How can a binder cover a largely helical surface where leucine, valine and alanine lie among charged lysines and glutamates? It has to bury the greasy side chains while leaving the charges either water or a partner. Here that surface belongs to a bacterial RelE/ParE family toxin from a type II toxin-antitoxin system, and the binder is a nanobody.

The target sequence is: MRVFLNKWFCRWTKDERVPAATIWAVAEEVVAGNVEADLGGLLFKKRIPRQGEGKRSGYRVLVGFQKQGSNRVVFLYAFSKNQQANITTKERKALQLVAQAFLEATSEQLGQLLLKKEYMEIFENERDS

The starting nanobody is: QVQLQESGGGLVQAGGSLRLSCTTSGFTPSSLDLSWFRQAPGEEREFVGAIVVIFKYTDYADSVKGRFTISRDNAKNTFYLQMNSLKTEDTAVYYCARIDFDYGGPLNFVWGQGTQVTVSS

Computed backbone of the complex, before any changes:
Amino acid sequence: MRVFLNKWFCRWTKDERVPAATIWAVAEEVVAGNVEADLGGLLFKKRIPRQGEGKRSGYRVLVGFQKQGSNRVVFLYAFSKNQQANITTKERKALQLVAQAFLEATSEQLGQLLLKKEYMEIFENERDS
Amino acid sequence: QVQLQESGGGLVQAGGSLRLSCTTSGFTPSSLDLSWFRQAPGEEREFVGAIVVIFKYTDYADSVKGRFTISRDNAKNTFYLQMNSLKTEDTAVYYCARIDFDYGGPLNFVWGQGTQVTVSS
Repeated sequence: MRVFLNKWFCRWTKDERVPAATIWAVAEEVVAGNVEADLGGLLFKKRIPRQGEGKRSGYRVLVGFQKQGSNRVVFLYAFSKNQQANITTKERKALQLVAQAFLEATSEQLGQLLLKKEYMEIFENERDS
Repeated sequence: QVQLQESGGGLVQAGGSLRLSCTTSGFTPSSLDLSWFRQAPGEEREFVGAIVVIFKYTDYADSVKGRFTISRDNAKNTFYLQMNSLKTEDTAVYYCARIDFDYGGPLNFVWGQGTQVTVSS
């Protein structure tokens, strides 16, 4: 399993103080099929608990994953349930397109995206430092 | 701030062709994702197609596959929607929109004002 964050999501995790270990654990659950919703188009919605908050105030994350293929999990968007009940149809379609494009990218294209810092890869034992 | 301007709409006979343009400003095309949507009267905006520039990836709604093509001209910051074999059901206001995950905003959809396409039988 390889786990990637787009530039916006990476900044969001730092701003909201979501540890990399939490993101990795969510990726493992998505790969196992433990998701809040399958939105189609290789896009999944998953709940993340917010530290110090009840279950109702947790985050939702939008995650791209393809069971067969590249073994990639990509985190694209997040929102808190207090601010937004769900994503719009336009937002869902945009996220599906990016998820599909990312999951179909060649190793060379992925390497270029990481070099340009459009995406970042995280690892299971990564520390925030 | 990104700004979008559609042009090229008009009246065309069924079976005909039309090319829409979307000119972008305040943003470089090399990292721009662009979508085309359309809206018929009394309906919600419908996805038509998109280009994800970084991945050189395009996708289209099933209703327009094989008839519509998205392309771009990096030198002019312009994206095109080539519409061929037009049908009366393609009559709508066509919008370009930015699908964007850049730092500084979530899904920041910036819309153009739209351009009317009318397909007569």

All structures and binding changes here are computational predictions, not observations. Residues are numbered sequentially along each chain, not by an antibody scheme. Each trial modifies the best design so far, called the reference.

## Trial 1: Position 55

Phe55, in the binder's CDR2 loop, lies against target Ala101, Phe102, Ala105 and Leu113. Is the Phe55Thr variant worse at binding than the starting design?

No, it is predicted to be better, and it becomes the reference. Threonine only grazes target Ala101, Ala105 and Gln109. Reduced contact does not explain a gain, though the ring may be too bulky here.

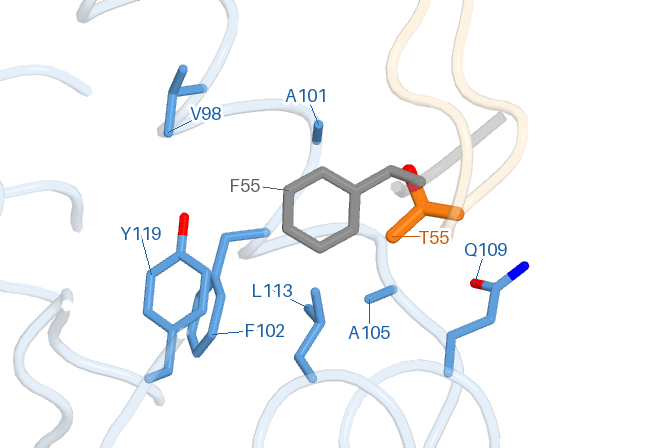
Phe55Thr, with the old side chain gray, the new one orange, and target residues including Ala101, Ala105 and Gln109 blue. In every panel, a dashed line is a polar contact in that particular model; the discussion ignores those that don't recur across predictions.

## Trial 2: Positions 31 and 54

Binder Ser31 has no lasting target contact, while Ile54 rests on target Leu113. Do Ser31Thr and Ile54Ala undermine what the reference does well?

Yes, predicted binding weakens, and both are dropped. Thr31 finds no steady partner, and Ala54 trades the packing for a backbone hydrogen bond to target Gln109. Lost hydrophobic contact is a plausible cause.

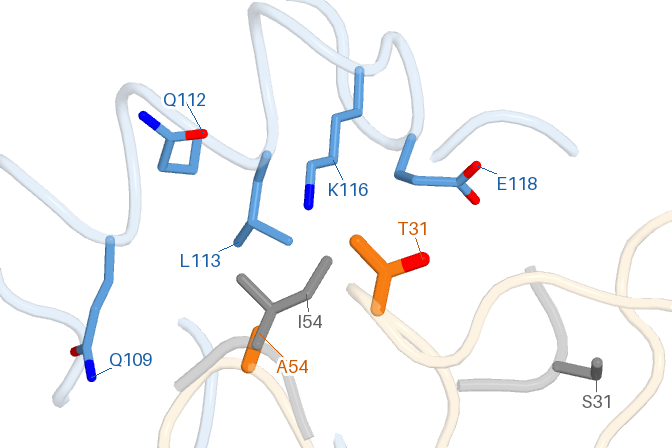
Ile54Ala and Ser31Thr near target Gln109, Leu113 and Glu118.

## Trial 3: Positions 33 and 109

Asp33 in CDR1 brushes target Val98, and Phe109 in CDR3 covers target Lys90, Glu91 and Ala94. What should we expect of Asp33Pro with Phe109Leu?

Predicted binding improves, and both are kept. Pro33 nestles against target Leu97 and Val98, Leu109 retains the Lys90 contact, and binder Ser30 and Ser31 gain backbone hydrogen bonds to target Glu118. Removing a charge from beside a hydrophobic patch may help, although neither substitution is tested alone.

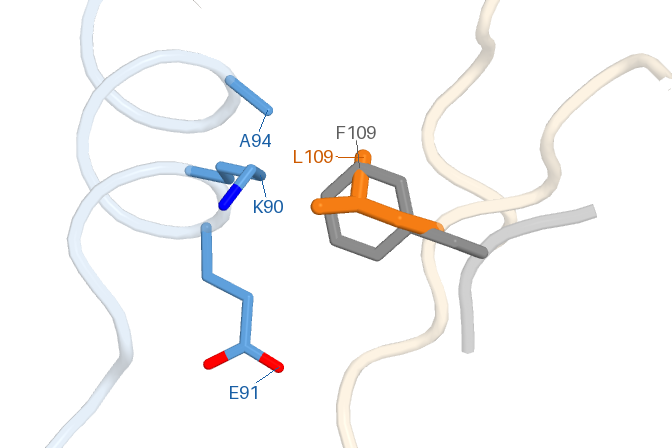
Phe109Leu beside target Lys90, Glu91 and Ala94.

## Trial 4: Positions 99, 101 and 108

In CDR3, Ile99 touches target Ala94 and Leu95, Phe101 touches target Trp8, and Asn108 has no steady partner. Are Ile99Leu, Phe101Leu and Asn108Ser together a gain or a loss?

They are a predicted gain, and all carry forward. Leu99 keeps the same partners, Leu101 reaches target Tyr77 as well as Trp8, and Ser108 skims target Glu91. Binder Tyr103 also settles against target Trp8 and Trp12. The loop may fit this aromatic patch better, but the credit cannot be divided.

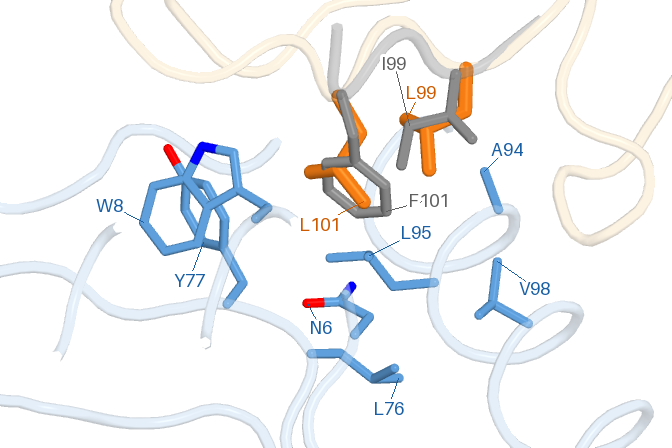
Phe101Leu and Ile99Leu among target Trp8, Tyr77, Ala94 and Leu95.

## Trial 5: Positions 31 and 57

Binder Ser31 hydrogen-bonds to target Glu118. Binder Tyr57 hydrogen-bonds to target Gln100 and lies along it, Ala101 and Glu104. Does a variant with Ser31Ile and Tyr57Asn bind worse than the reference?

Yes, it is computed to be worse and is set aside. Ile31 meets target Ala101, Phe102, Leu113 and Tyr119, and Asn57 hydrogen-bonds to target Glu104. These contacts apparently fail to repay the loss of the ring and the original bonds.

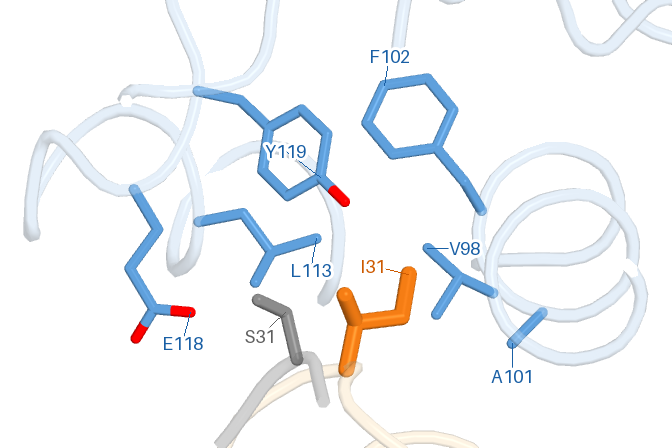
Ser31Ile among target Ala101, Phe102, Leu113, Glu118 and Tyr119.

## Trial 6: Positions 102 and 103

Binder Asp102 grazes target Trp8. Its neighbor Tyr103 spans target Trp8, Arg11, Trp12 and Asp15, hydrogen-bonding to the last. Do Asp102Ser and Tyr103Gln undermine the reference?

No, the variant keeps pace in the prediction, and the reference stays. Ser102 still grazes Trp8, and Gln103 just reaches Arg11. The ring's contacts may be dispensable, or a new backbone hydrogen bond between binder Leu107 and target Tyr77 may compensate.

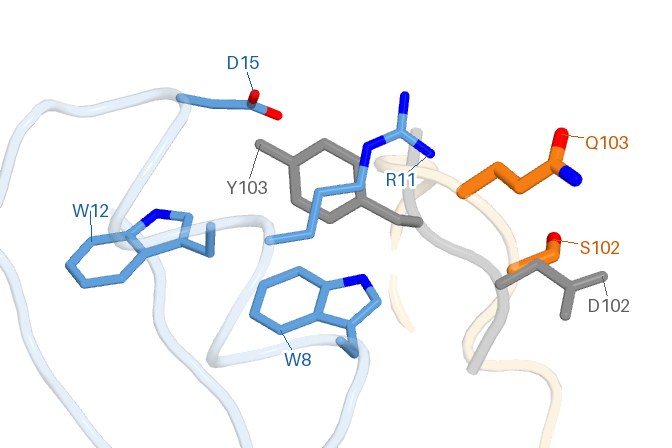
Tyr103Gln and Asp102Ser beside target Trp8, Arg11, Trp12 and Asp15.

## Trial 7: Position 59

Binder Asp59 forms a salt bridge with target Lys93 and leans on target Leu97. What is the expected outcome of the charge reversal Asp59Lys?

Predicted binding is comparable, so aspartate remains. Lysine keeps the Leu97 contact and hydrogen-bonds to target Gln100. Either that bond offsets the lost bridge, or the bridge is worth little, as is common where water competes.

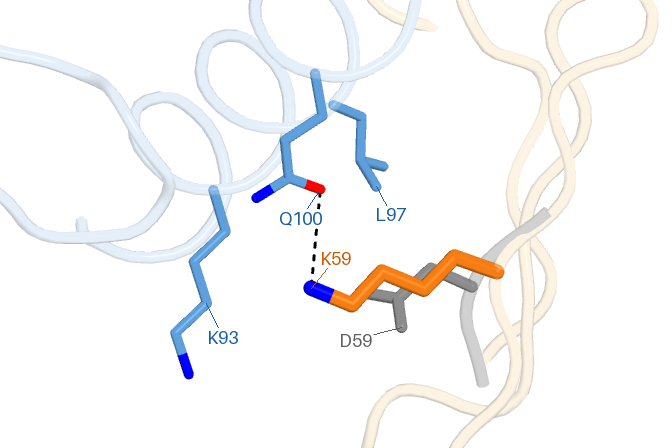
Asp59Lys near target Lys93, Leu97 and Gln100.

## Trial 8: Positions 55 and 101

Binder Thr55 now rests on target Ala105 and Gln109, and binder Leu101 on target Trp8 and Tyr77. Would you call Thr55Ser with Leu101Ala a gain or a loss?

The model suggests a loss, and neither is kept. Ser55 only skims target Ala101 and Gln109, while the new alanine hardly reaches Trp8. Both substitutions remove nonpolar bulk, so either could loosen the fit.

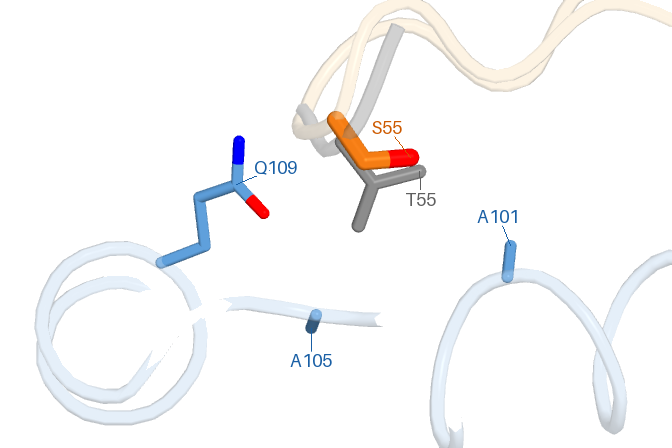
Thr55Ser beside target Ala101, Ala105 and Gln109.

## Trial 9: Position 33

Binder Pro33 sits against target Ala94, Leu97 and Val98. Is the Pro33Phe variant worse at binding than the reference?

Yes, it is predicted to be far worse, so proline stays. Phenylalanine touches Ala94 and Leu97 but misses Val98, and binder Ser30 and Ser31 lose hydrogen bonds to target Glu118. Hydrophobicity alone seems insufficient: proline's compact, rigid ring probably both fits the patch and shapes CDR1.

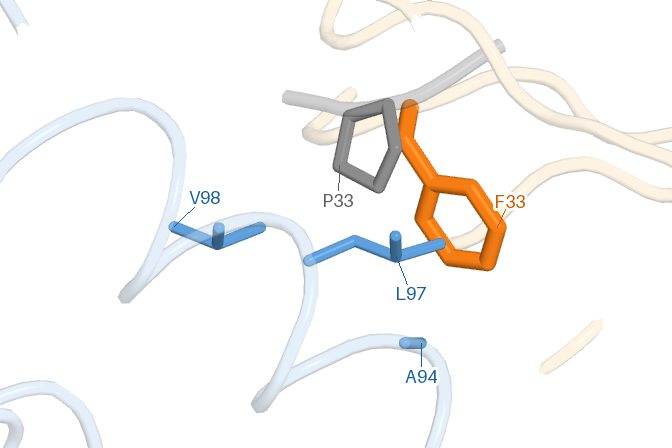
Pro33Phe against target Ala94, Leu97 and Val98.

## Trial 10: Positions 31, 102 and 103

Binder Ser31 bonds to target Glu118, Asp102 brushes target Trp8, and Tyr103 covers target Trp8, Arg11, Trp12 and Asp15. Do Ser31Thr, Asp102Ser and Tyr103Gln undermine binding?

No, modelled binding keeps pace, and the reference stands. Thr31 touches Glu118 without hydrogen bonding, Ser102 makes a backbone hydrogen bond to Trp8, and Gln103 lies on Trp8 and Arg11. Binder Ser30 also loses its Glu118 bonds, so these seem dispensable. Tolerance of Thr31 here points to Ile54Ala as the likelier problem in trial 2.

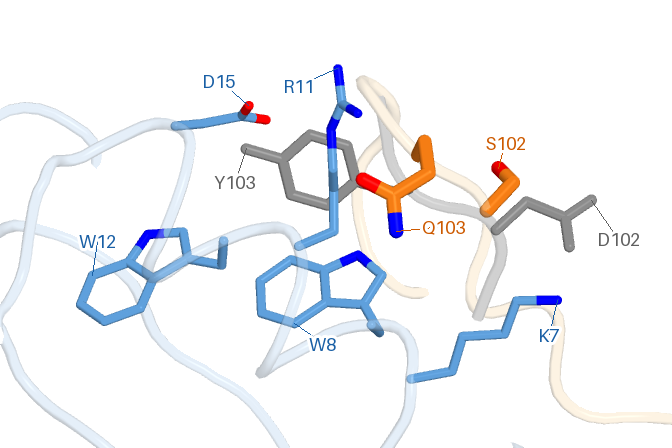
Tyr103Gln and Asp102Ser near target Lys7, Trp8, Arg11 and Asp15.

## Trial 11: Position 103

Binder Tyr103 lies along the target helix from Trp8 to Asp15. What should we expect of Tyr103Pro?

Computed binding is comparable, and tyrosine is retained. Proline contacts target Lys7, Trp8 and Arg11, while binder Gly105 gains a backbone hydrogen bond to Trp8. This part of CDR3 appears to have several similarly useful ways to meet the helix.

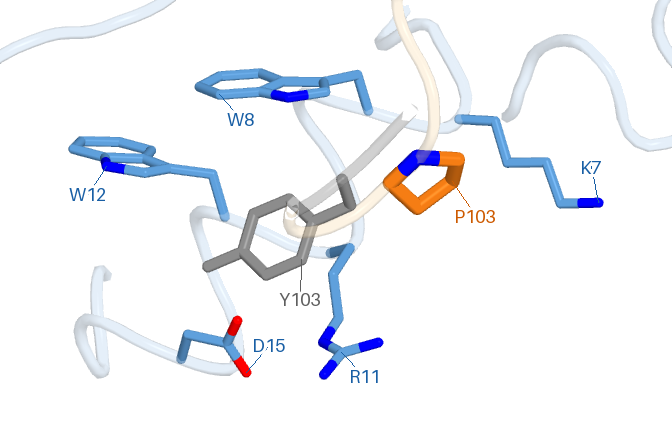
Tyr103Pro beside target Lys7, Trp8, Arg11 and Trp12.

## Trial 12: Positions 99 and 107

Binder Leu99 touches target Ala94 and Leu95, and binder Leu107 sits among target Tyr77, Ile87 and Glu91. Are Leu99Ile and Leu107Gly a gain or a loss?

They are a large predicted loss and are discarded. Ile99 keeps only Ala94, and Gly107 scarcely meets Tyr77 and Glu91. Since earlier references carry Ile99, suspicion falls mainly on glycine, which removes a side chain and adds flexibility, though its effect is not isolated.

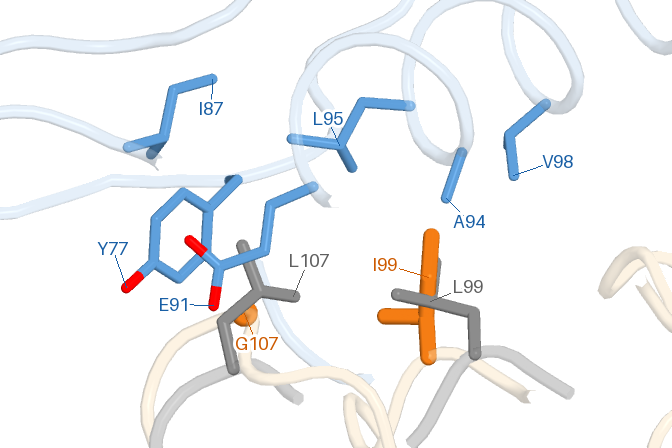
Leu107Gly and Leu99Ile among target Tyr77, Ile87, Glu91, Ala94 and Leu95.

## Trial 13: Positions 33 and 54

Binder Pro33 covers target Ala94, Leu97 and Val98, while Ile54 meets target Gln112 and Leu113. Is binding worse with Pro33Gly and Ile54Gln?

Yes, it is far worse in the model, and the reference holds. Gly33 makes no lasting contact, and Gln54 lies against target Leu113 and Glu118. Losing proline's packing and rigidity would fit trial 9, but the glutamine may contribute too.

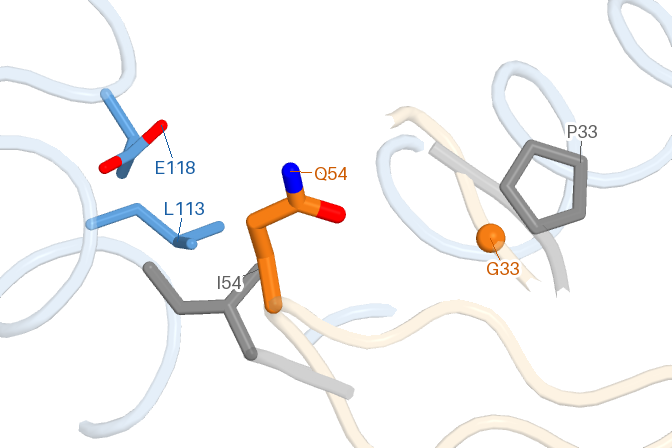
Ile54Gln and Pro33Gly with target Leu113 and Glu118, the old binder overlaid on the new pose.

## Trial 14: Positions 31, 35 and 108

Binder Ser31 bonds to target Glu118, while Ser35 and Ser108 lightly touch target Leu97 and Glu91, respectively. Do Ser31Phe, Ser35Met and Ser108His undermine the reference?

No, predicted binding holds level, though none is adopted. Phe31 rests on target Glu118 and Tyr119, Met35 reaches target Ala94 and Leu97, and His108 still only brushes Glu91. Added packing evidently need not bring a net gain.

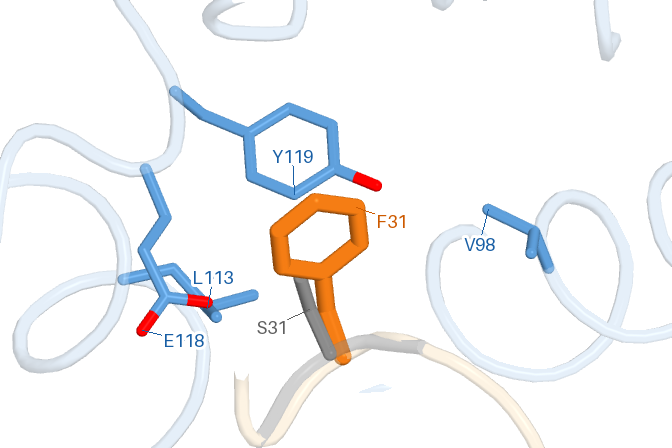
Ser31Phe near target Leu113, Glu118 and Tyr119.

## Trial 15: Positions 31, 52 and 99

Binder Ser31 bonds to target Glu118, Val52 touches target Ala101, and Leu99 meets target Ala94 and Leu95. What is expected of Ser31His, Val52Leu and Leu99Tyr?

Predicted binding is greatly impaired, and all are dropped. His31 keeps a hydrogen bond to Glu118 and Leu52 keeps Ala101, but Tyr99 loses Leu95. Position 31 accepts a ring in trial 14, so crowding at 99 or 52 seems more likely, though the contacts do not settle it.

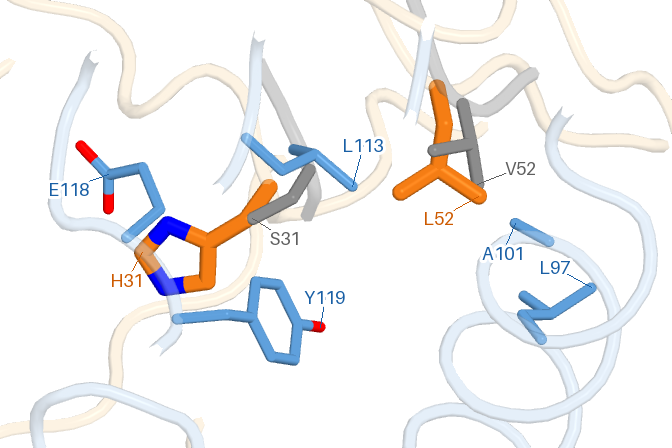
Ser31His and Val52Leu near target Leu97, Ala101 and Glu118.

## What the target asks of a binder

The best design overall comes from trial 4 and is predicted to bind far better than the start, with a confidently modelled interface. It carries Asp33Pro, Phe55Thr, Ile99Leu, Phe101Leu, Asn108Ser and Phe109Leu.

Its sequence is: QVQLQESGGGLVQAGGSLRLSCTTSGFTPSSLPLSWFRQAPGEEREFVGAIVVITKYTDYADSVKGRFTISRDNAKNTFYLQMNSLKTEDTAVYYCARLDLDYGGPLSLVWGQGTQVTVSS

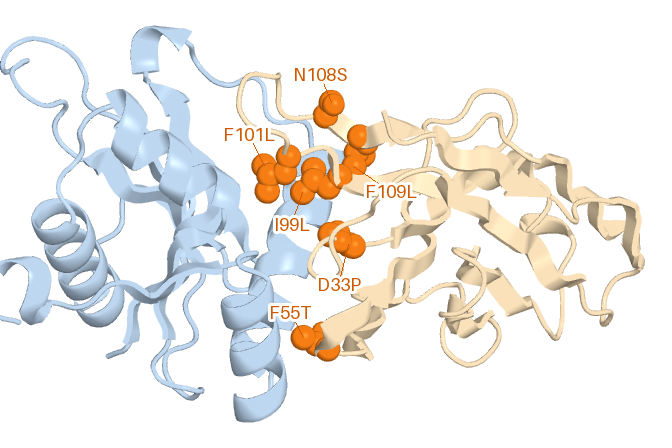
The final complex, with the target pale blue, the binder pale orange, and side chains that differ from the start as orange spheres.

The predictions favor compact nonpolar side chains against the target's hydrophobic patches. The clearest case is binder Pro33 on target Ala94, Leu97 and Val98. At binder position 55, threonine is preferred to phenylalanine. Combined substitutions give less direct support for leucines at binder positions 99, 101 and 107, which together cover target Trp8, Tyr77, Ile87 and Leu95, and for Ile54 and Tyr57 in CDR2.

Binder positions 31, 59, 102 and 103 appear more permissive, even where they make hydrogen bonds or a salt bridge. The predictions argue against phenylalanine or glycine at 33 and, more tentatively, against trimming the side chains at 54, 57, 101 and 107 or adding bulk at 52 and 99.